# A helical minibinder against ribosomal protein uL6

The target was the large ribosomal subunit protein uL6: MSRIGKRPITVPKGVQVTIGEQNLVTVKGPKGTLSQQLHPEMIIRQEGDVITVQRPSDGKLHRALHGLTRTLIHNMVVGVTQGWQRALEINGVGYRAQLEGKTLVLNLGFSHPVRIEPPPNISYIVGERKSANDPLALTVVGIDKQQVGEEAARIRSLRPPEPYKGKGIKYAEEKIRRKAGKAGKAK

The starting design was a 69-residue minibinder: QDEAYKKFQNMFLNLAKQLKRYMKEEEEEEEDDDDDEEEEGEGDGSEEELEEMLIEMYLSFLKVMRKNQ

Its two helices, joined by a long acidic loop, lay across the target. In the first, L15 rested on the target's H39, while L19 and Y22 covered the target helix bearing A64, L65 and L68. Q18 hydrogen-bonded to the target's Q36 and Q146. The second helix put M53 and M57 against the target's L61, and F61 against its Q37, H39 and P40.

All structures here were computed, and every change in binding reflects a model's assessment of the interface rather than a measurement. Each round mutated the incumbent, the best design up to that point.

## The inner face of the first helix

In round 1, the M11F variant, also carrying L15→K, D35→R and E56→K, was predicted to be a far weaker binder than the incumbent. M11 had touched the target's Q37, L15 its H39 and E56 its L61; D35 had no regular partner. The variant could not be placed reliably, and no single mutation could be blamed.

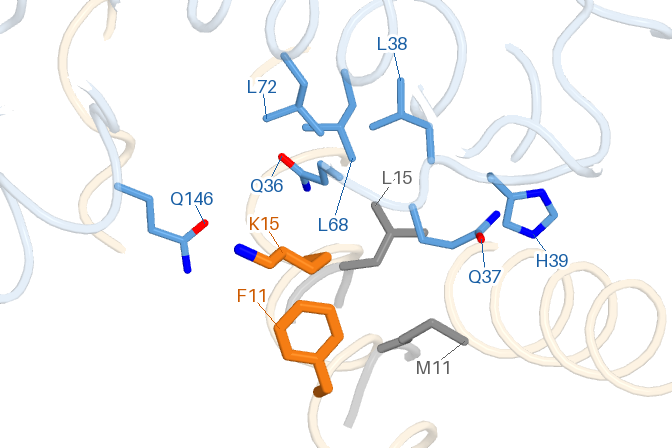
L15→K and M11→F overlaid on the earlier pose near the target's Q37, H39 and L68, with old side chains gray, new ones orange and target residues blue. These views use one predicted model apiece and draw its polar contacts as dashes; the description keeps to bonds found in a majority of the models.

With L15→K and E38→S in round 2, the modelled association deteriorated sharply, again leaving no trustworthy pose. The binder's E38 had made no lasting contact, so suspicion fell on the lysine. A charge where leucine had packed against the target's H39 would probably be costly to bury.

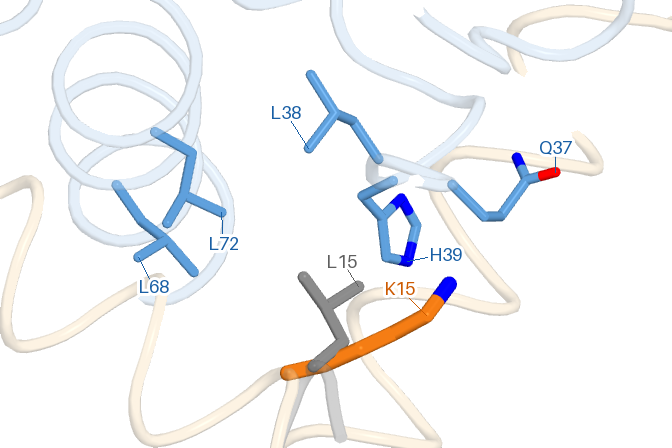
L15→K overlaid on the earlier pose, with the target's L38, H39 and L68.

Once L19→V and E49→L were in the sequence, in round 3, predicted affinity was far lower. L19 had packed against the target's A64, L65 and L68, and E49 had paired with its K60. Valine is shorter and less suited to a helix, which may have mattered, but the placement was too uncertain to tell.

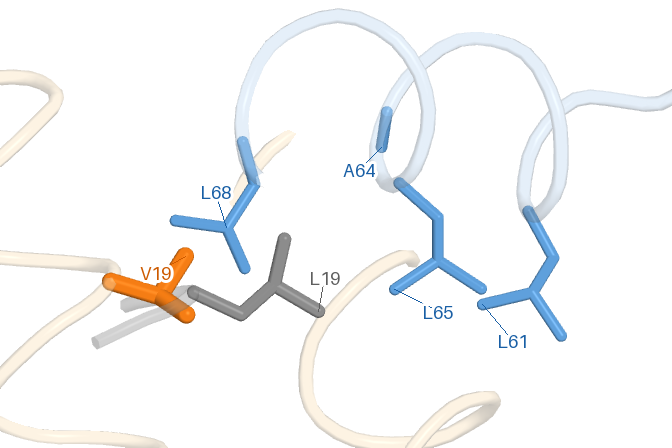
L19→V beside the target's A64, L65 and L68.

Round 4's variant, M11→N with L15→Y, was a weaker binder by prediction. It exchanged the flexible, nonpolar side chains on the target's Q37 and H39 for a small amide and a bulky ring. Either might have fitted poorly, though no dependable pose emerged to show it.

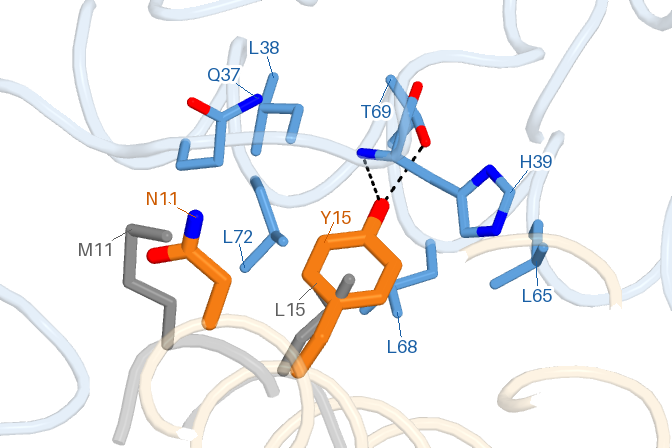
L15→Y and M11→N near the target's Q37, H39 and L68.

## The charged rim and the loop

With K17→R and E49→D in round 5, the computed association seemed to hold. Both kept their charges and their salt bridges, R17 to the target's E150 and D49 to its K60. These sites apparently tolerated a change in reach, and the incumbent stayed.

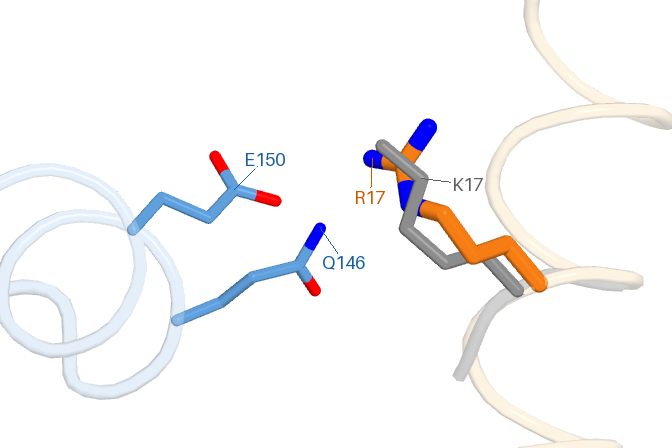
K17→R with the target's Q146 and E150.

Once E38→D and F61→Y were introduced in round 6, expected affinity was essentially unchanged. The binder's residue 38 remained unengaged. Y61 kept the packing on the target's Q37 and P40 and added a hydrogen bond to the Q37 backbone, but lost H39. The trade may have been roughly even, and neither mutation was kept.

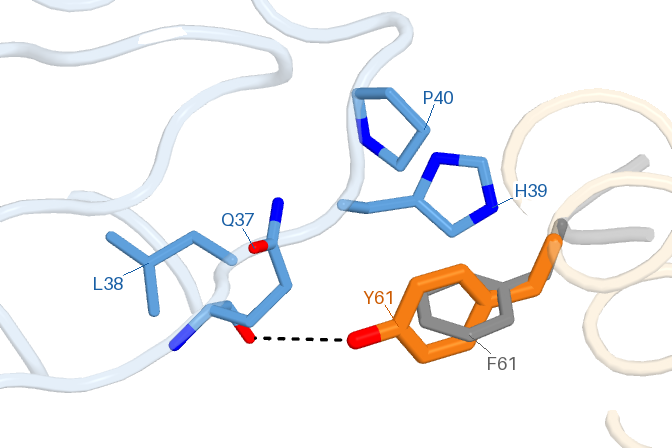
F61→Y beside the target's Q37, H39 and P40.

The round 7 variant, E40→R with G45→I, was predicted to bind more strongly and became the incumbent. Neither loop position held a steady contact before or after, so local contacts did not explain the gain. Elsewhere, the binder's M53 picked up the target's A64, and M65 its P40. A less acidic, less flexible loop might have helped seat the second helix.

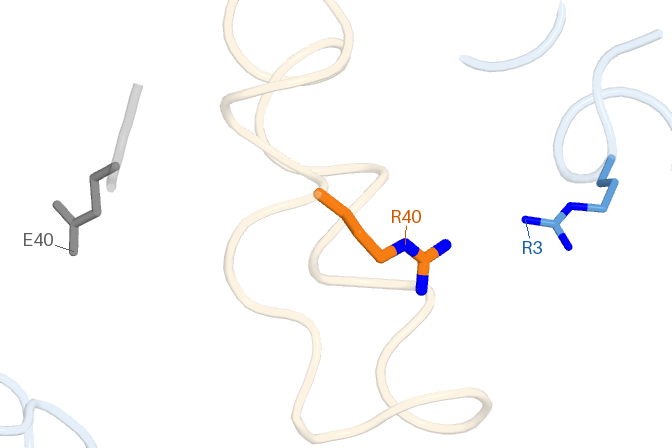
E40→R near the target's R3, with the old binder overlaid on the new pose.

## The helices over H39 and L65

With L15→H, L19→V, M23→F and E30→A in round 8, the predicted association deteriorated badly. In the incumbent, L15 lay on the target's L38 and H39, L19 on its A64, L65 and L68, and M23 on its A64; E30 was free. No credible pose remained, plausibly because three neighbouring packing residues had changed shape together.

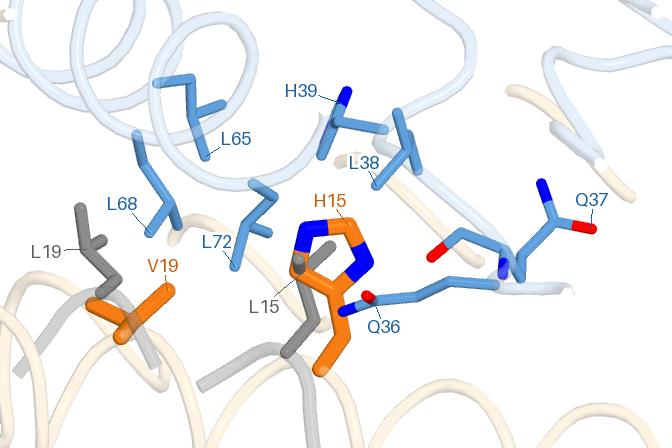
L15→H and L19→V among the target's L38, H39, L65 and L68.

Once F8→Y, E26→L, E38→D and M57→L were in place, in round 9, modelled affinity was higher, and all four were carried forward. Y8's new hydroxyl allowed a hydrogen bond to the target's Q22, and L26 reached its M1, where the old residues had been unengaged. L57 kept the target's L61 and L65 but released H39, while D38 still had no steady partner.

The pose also shifted. The binder's M11 gained the target's P40, while F61 lost Q37 and M65 lost Q22 and P40. Credit could not be divided among the mutations.

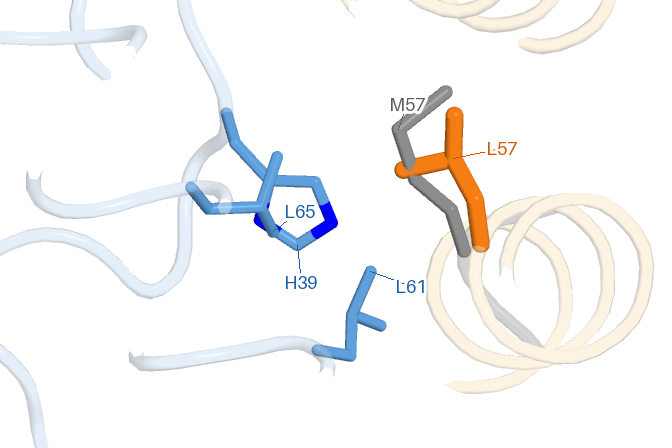
M57→L with the target's H39, L61 and L65.

Round 10's variant, combining Y5→F, L15→D, Q18→D and E27→A, was computed to be a much weaker binder. Binder positions 5 and 27 made no contact either way. In a shifted pose, D15 lost the packing on the target's L38 and H39, and D18 lost the hydrogen bonds to Q36 and Q146 and the packing on L72. Short, charged aspartates probably could neither fill these sites nor span them.

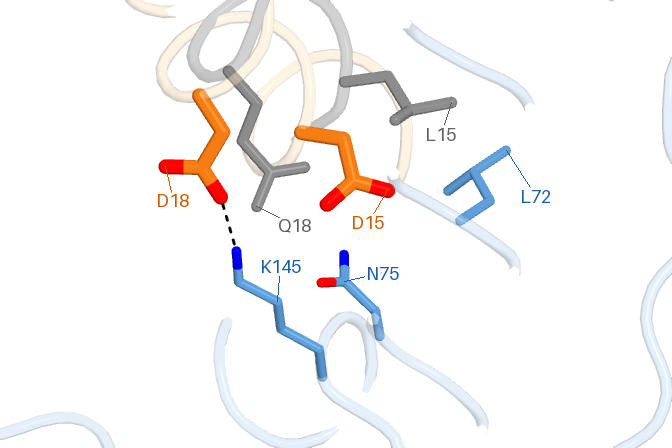
Q18→D and L15→D with the target's L72, N75 and K145, the old binder overlaid on the new pose.

## The second helix and the linker

With E49→F and F61→L in round 11, the modelled association improved, giving a new incumbent. F49 gave up the salt bridge to the target's K60 and only grazed it. The binder's L61 retained H39 and P40, and its M53 gained the target's L61. The smaller residue at 61 may have let the helix settle, although neither mutation was tested alone. The salt bridge was evidently dispensable here, which pointed back to L19→V as the likelier problem in round 3.

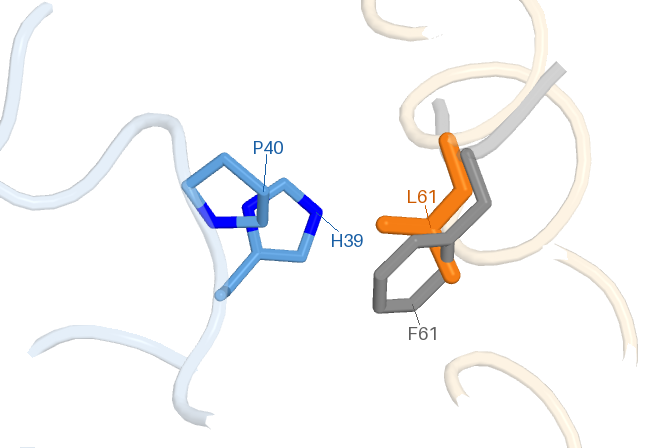
F61→L against the target's H39 and P40.

Once R21→H, L26→F, L61→A and K63→R were introduced in round 12, predicted affinity was much lower. H21 remained marginal, F26 packed on the target's M1, and R63 formed a salt bridge with its E41. However, A61 no longer reached H39 or P40, and the binder's K7 lost a hydrogen bond to the target's Q22. The new peripheral contacts apparently could not make up for these losses.

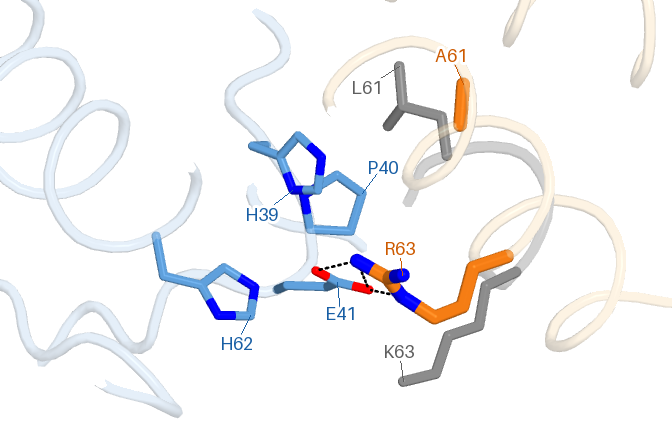
L61→A and K63→R near the target's H39, P40 and E41.

The round 13 variant, S46→T with V64→I, was predicted to bind about as well as the incumbent and was not kept. The binder's position 46 stayed clear of the target. I64 covered the target's P40 and E41 as valine had, while the binder's L61 slipped off P40, so the extra methyl group bought no new partner.

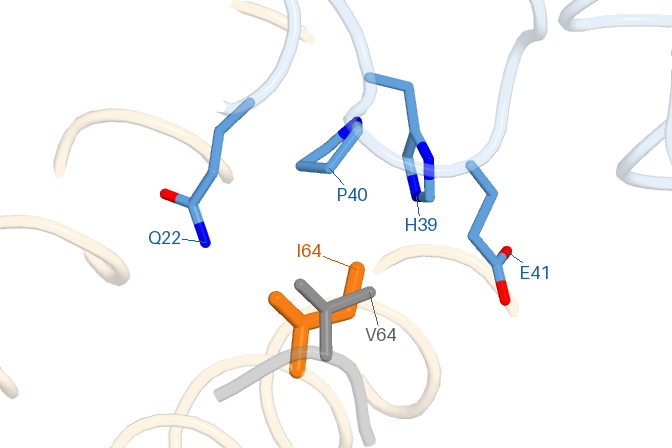
V64→I beside the target's P40 and E41.

With G41→E and L59→E in round 14, the computed association seemed to hold. Neither binder position engaged the target before or after, so the added charges presumably sat in solvent. The incumbent remained.

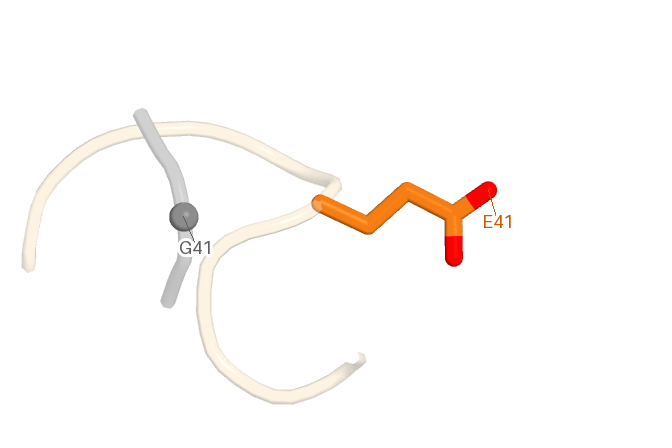
G41→E, with the old binder overlaid on the new pose and no target residue near enough to draw.

## Side chains along the L61–L68 helix

Once K17→Y, Y22→F, F49→M and L61→N were in the sequence, in round 15, expected affinity was far lower. Y17 replaced the salt bridge to the target's E150 with a hydrogen bond and packing. F22 kept the target's I4, G67 and L68, and M49 lost a marginal contact with K60.

N61 left the target's P40 and only brushed H39. The binder's K7 and Y8 also lost Q22, and M11 lost P40. A small polar residue at 61 may have loosened that whole end, though the other mutations could have contributed.

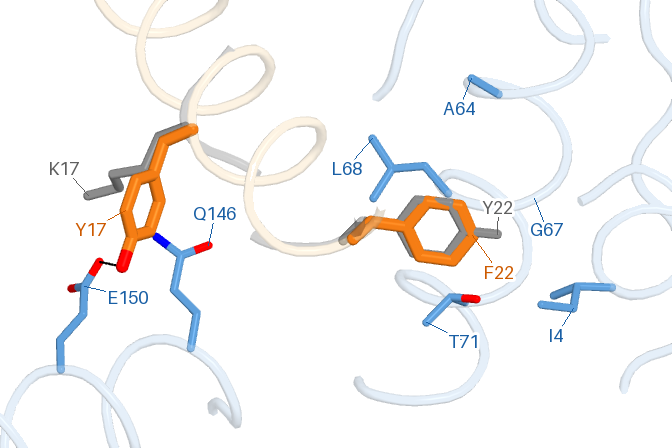
Y22→F and K17→Y with the target's I4, G67, L68, Q146 and E150.

Round 16's variant, M53→F with S60→N, was a weaker binder in the model. F53 touched the same target residues as methionine had: K60, L61 and A64. N60 kept the hydrogen bond to H39, added one to E41 and packed on the target's L61, while the binder's L61 lost P40. These contacts did not readily explain the decline, though the larger side chains may have fitted less comfortably.

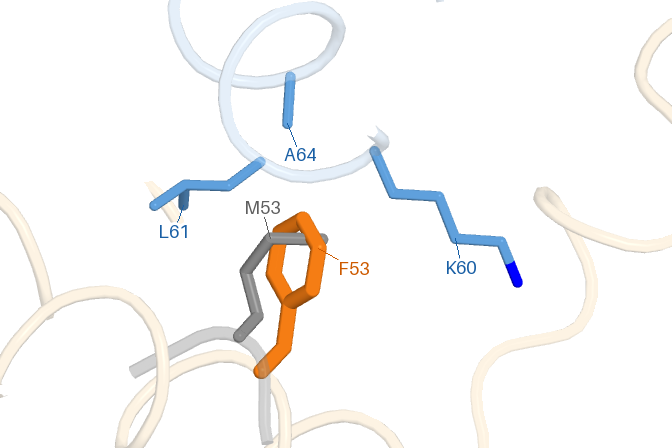
M53→F against the target's K60, L61 and A64.

With R21→K, Y22→M, L57→M and N68→A in round 17, the predicted association deteriorated severely, and no reliable pose was found. The binder's R21 and N68 had only skimmed the target, and methionine at 57, on the target's L65, had served in earlier incumbents. That left the loss of Y22's ring from the target's I4, G67 and L68 as the likeliest cause.

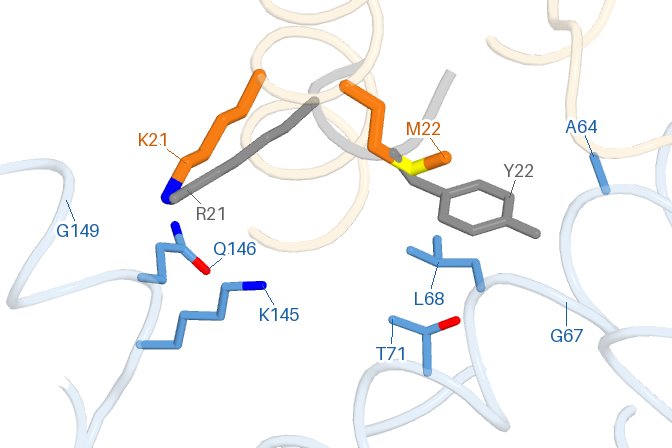
Y22→M and R21→K near the target's G67, L68, T71 and Q146.

## The assembled interface

The best design overall came from round 11: QDEAYKKYQNMFLNLAKQLKRYMKELEEEEEDDDDDEDERGEGDISEEFLEEMLIELYLSLLKVMRKNQ

It carried F8→Y, E26→L, E38→D, E40→R, G45→I, E49→F, M57→L and F61→L, and was predicted to bind far better than the start. In its confidently modelled interface, the loop also took part, with D34 pairing with the target's R3 and D38 hydrogen-bonding to the backbone of its M1.

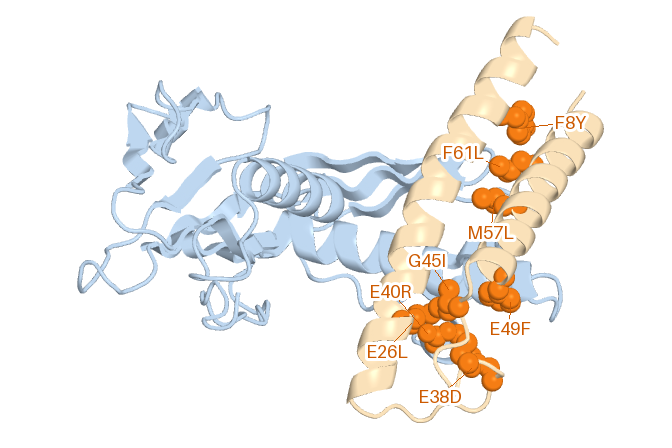
The whole final complex, with the target pale blue, the binder pale orange and side chains that differ from the start as orange spheres.

For this target, the predictions favored a nonpolar core: binder L15 on the target's L38 and H39, L19 on A64 and L68, and an aromatic ring at 22 over I4, G67 and L68. On the second helix they favored methionine at 53 and leucine at 57 against the target's L61–L65 stretch, with leucine or an aromatic residue at 61 over P40.

Around that core, the favored design had Q18 bridging the target's Q36 and Q146, a positive charge at 17 facing E150, a small serine at 60 bonded to H39, and K7 and Y8 reaching Q22. Binder positions 41, 46 and 59 appeared tolerant, and the salt bridge from 49 was optional.

The predictions disfavored variants with charged, polar or aromatic replacements for L15, shorter residues at 18 or 19, no ring at 22, or alanine or asparagine at 61. Each of these came with other mutations, so the warnings remain inferences, best supported at position 15.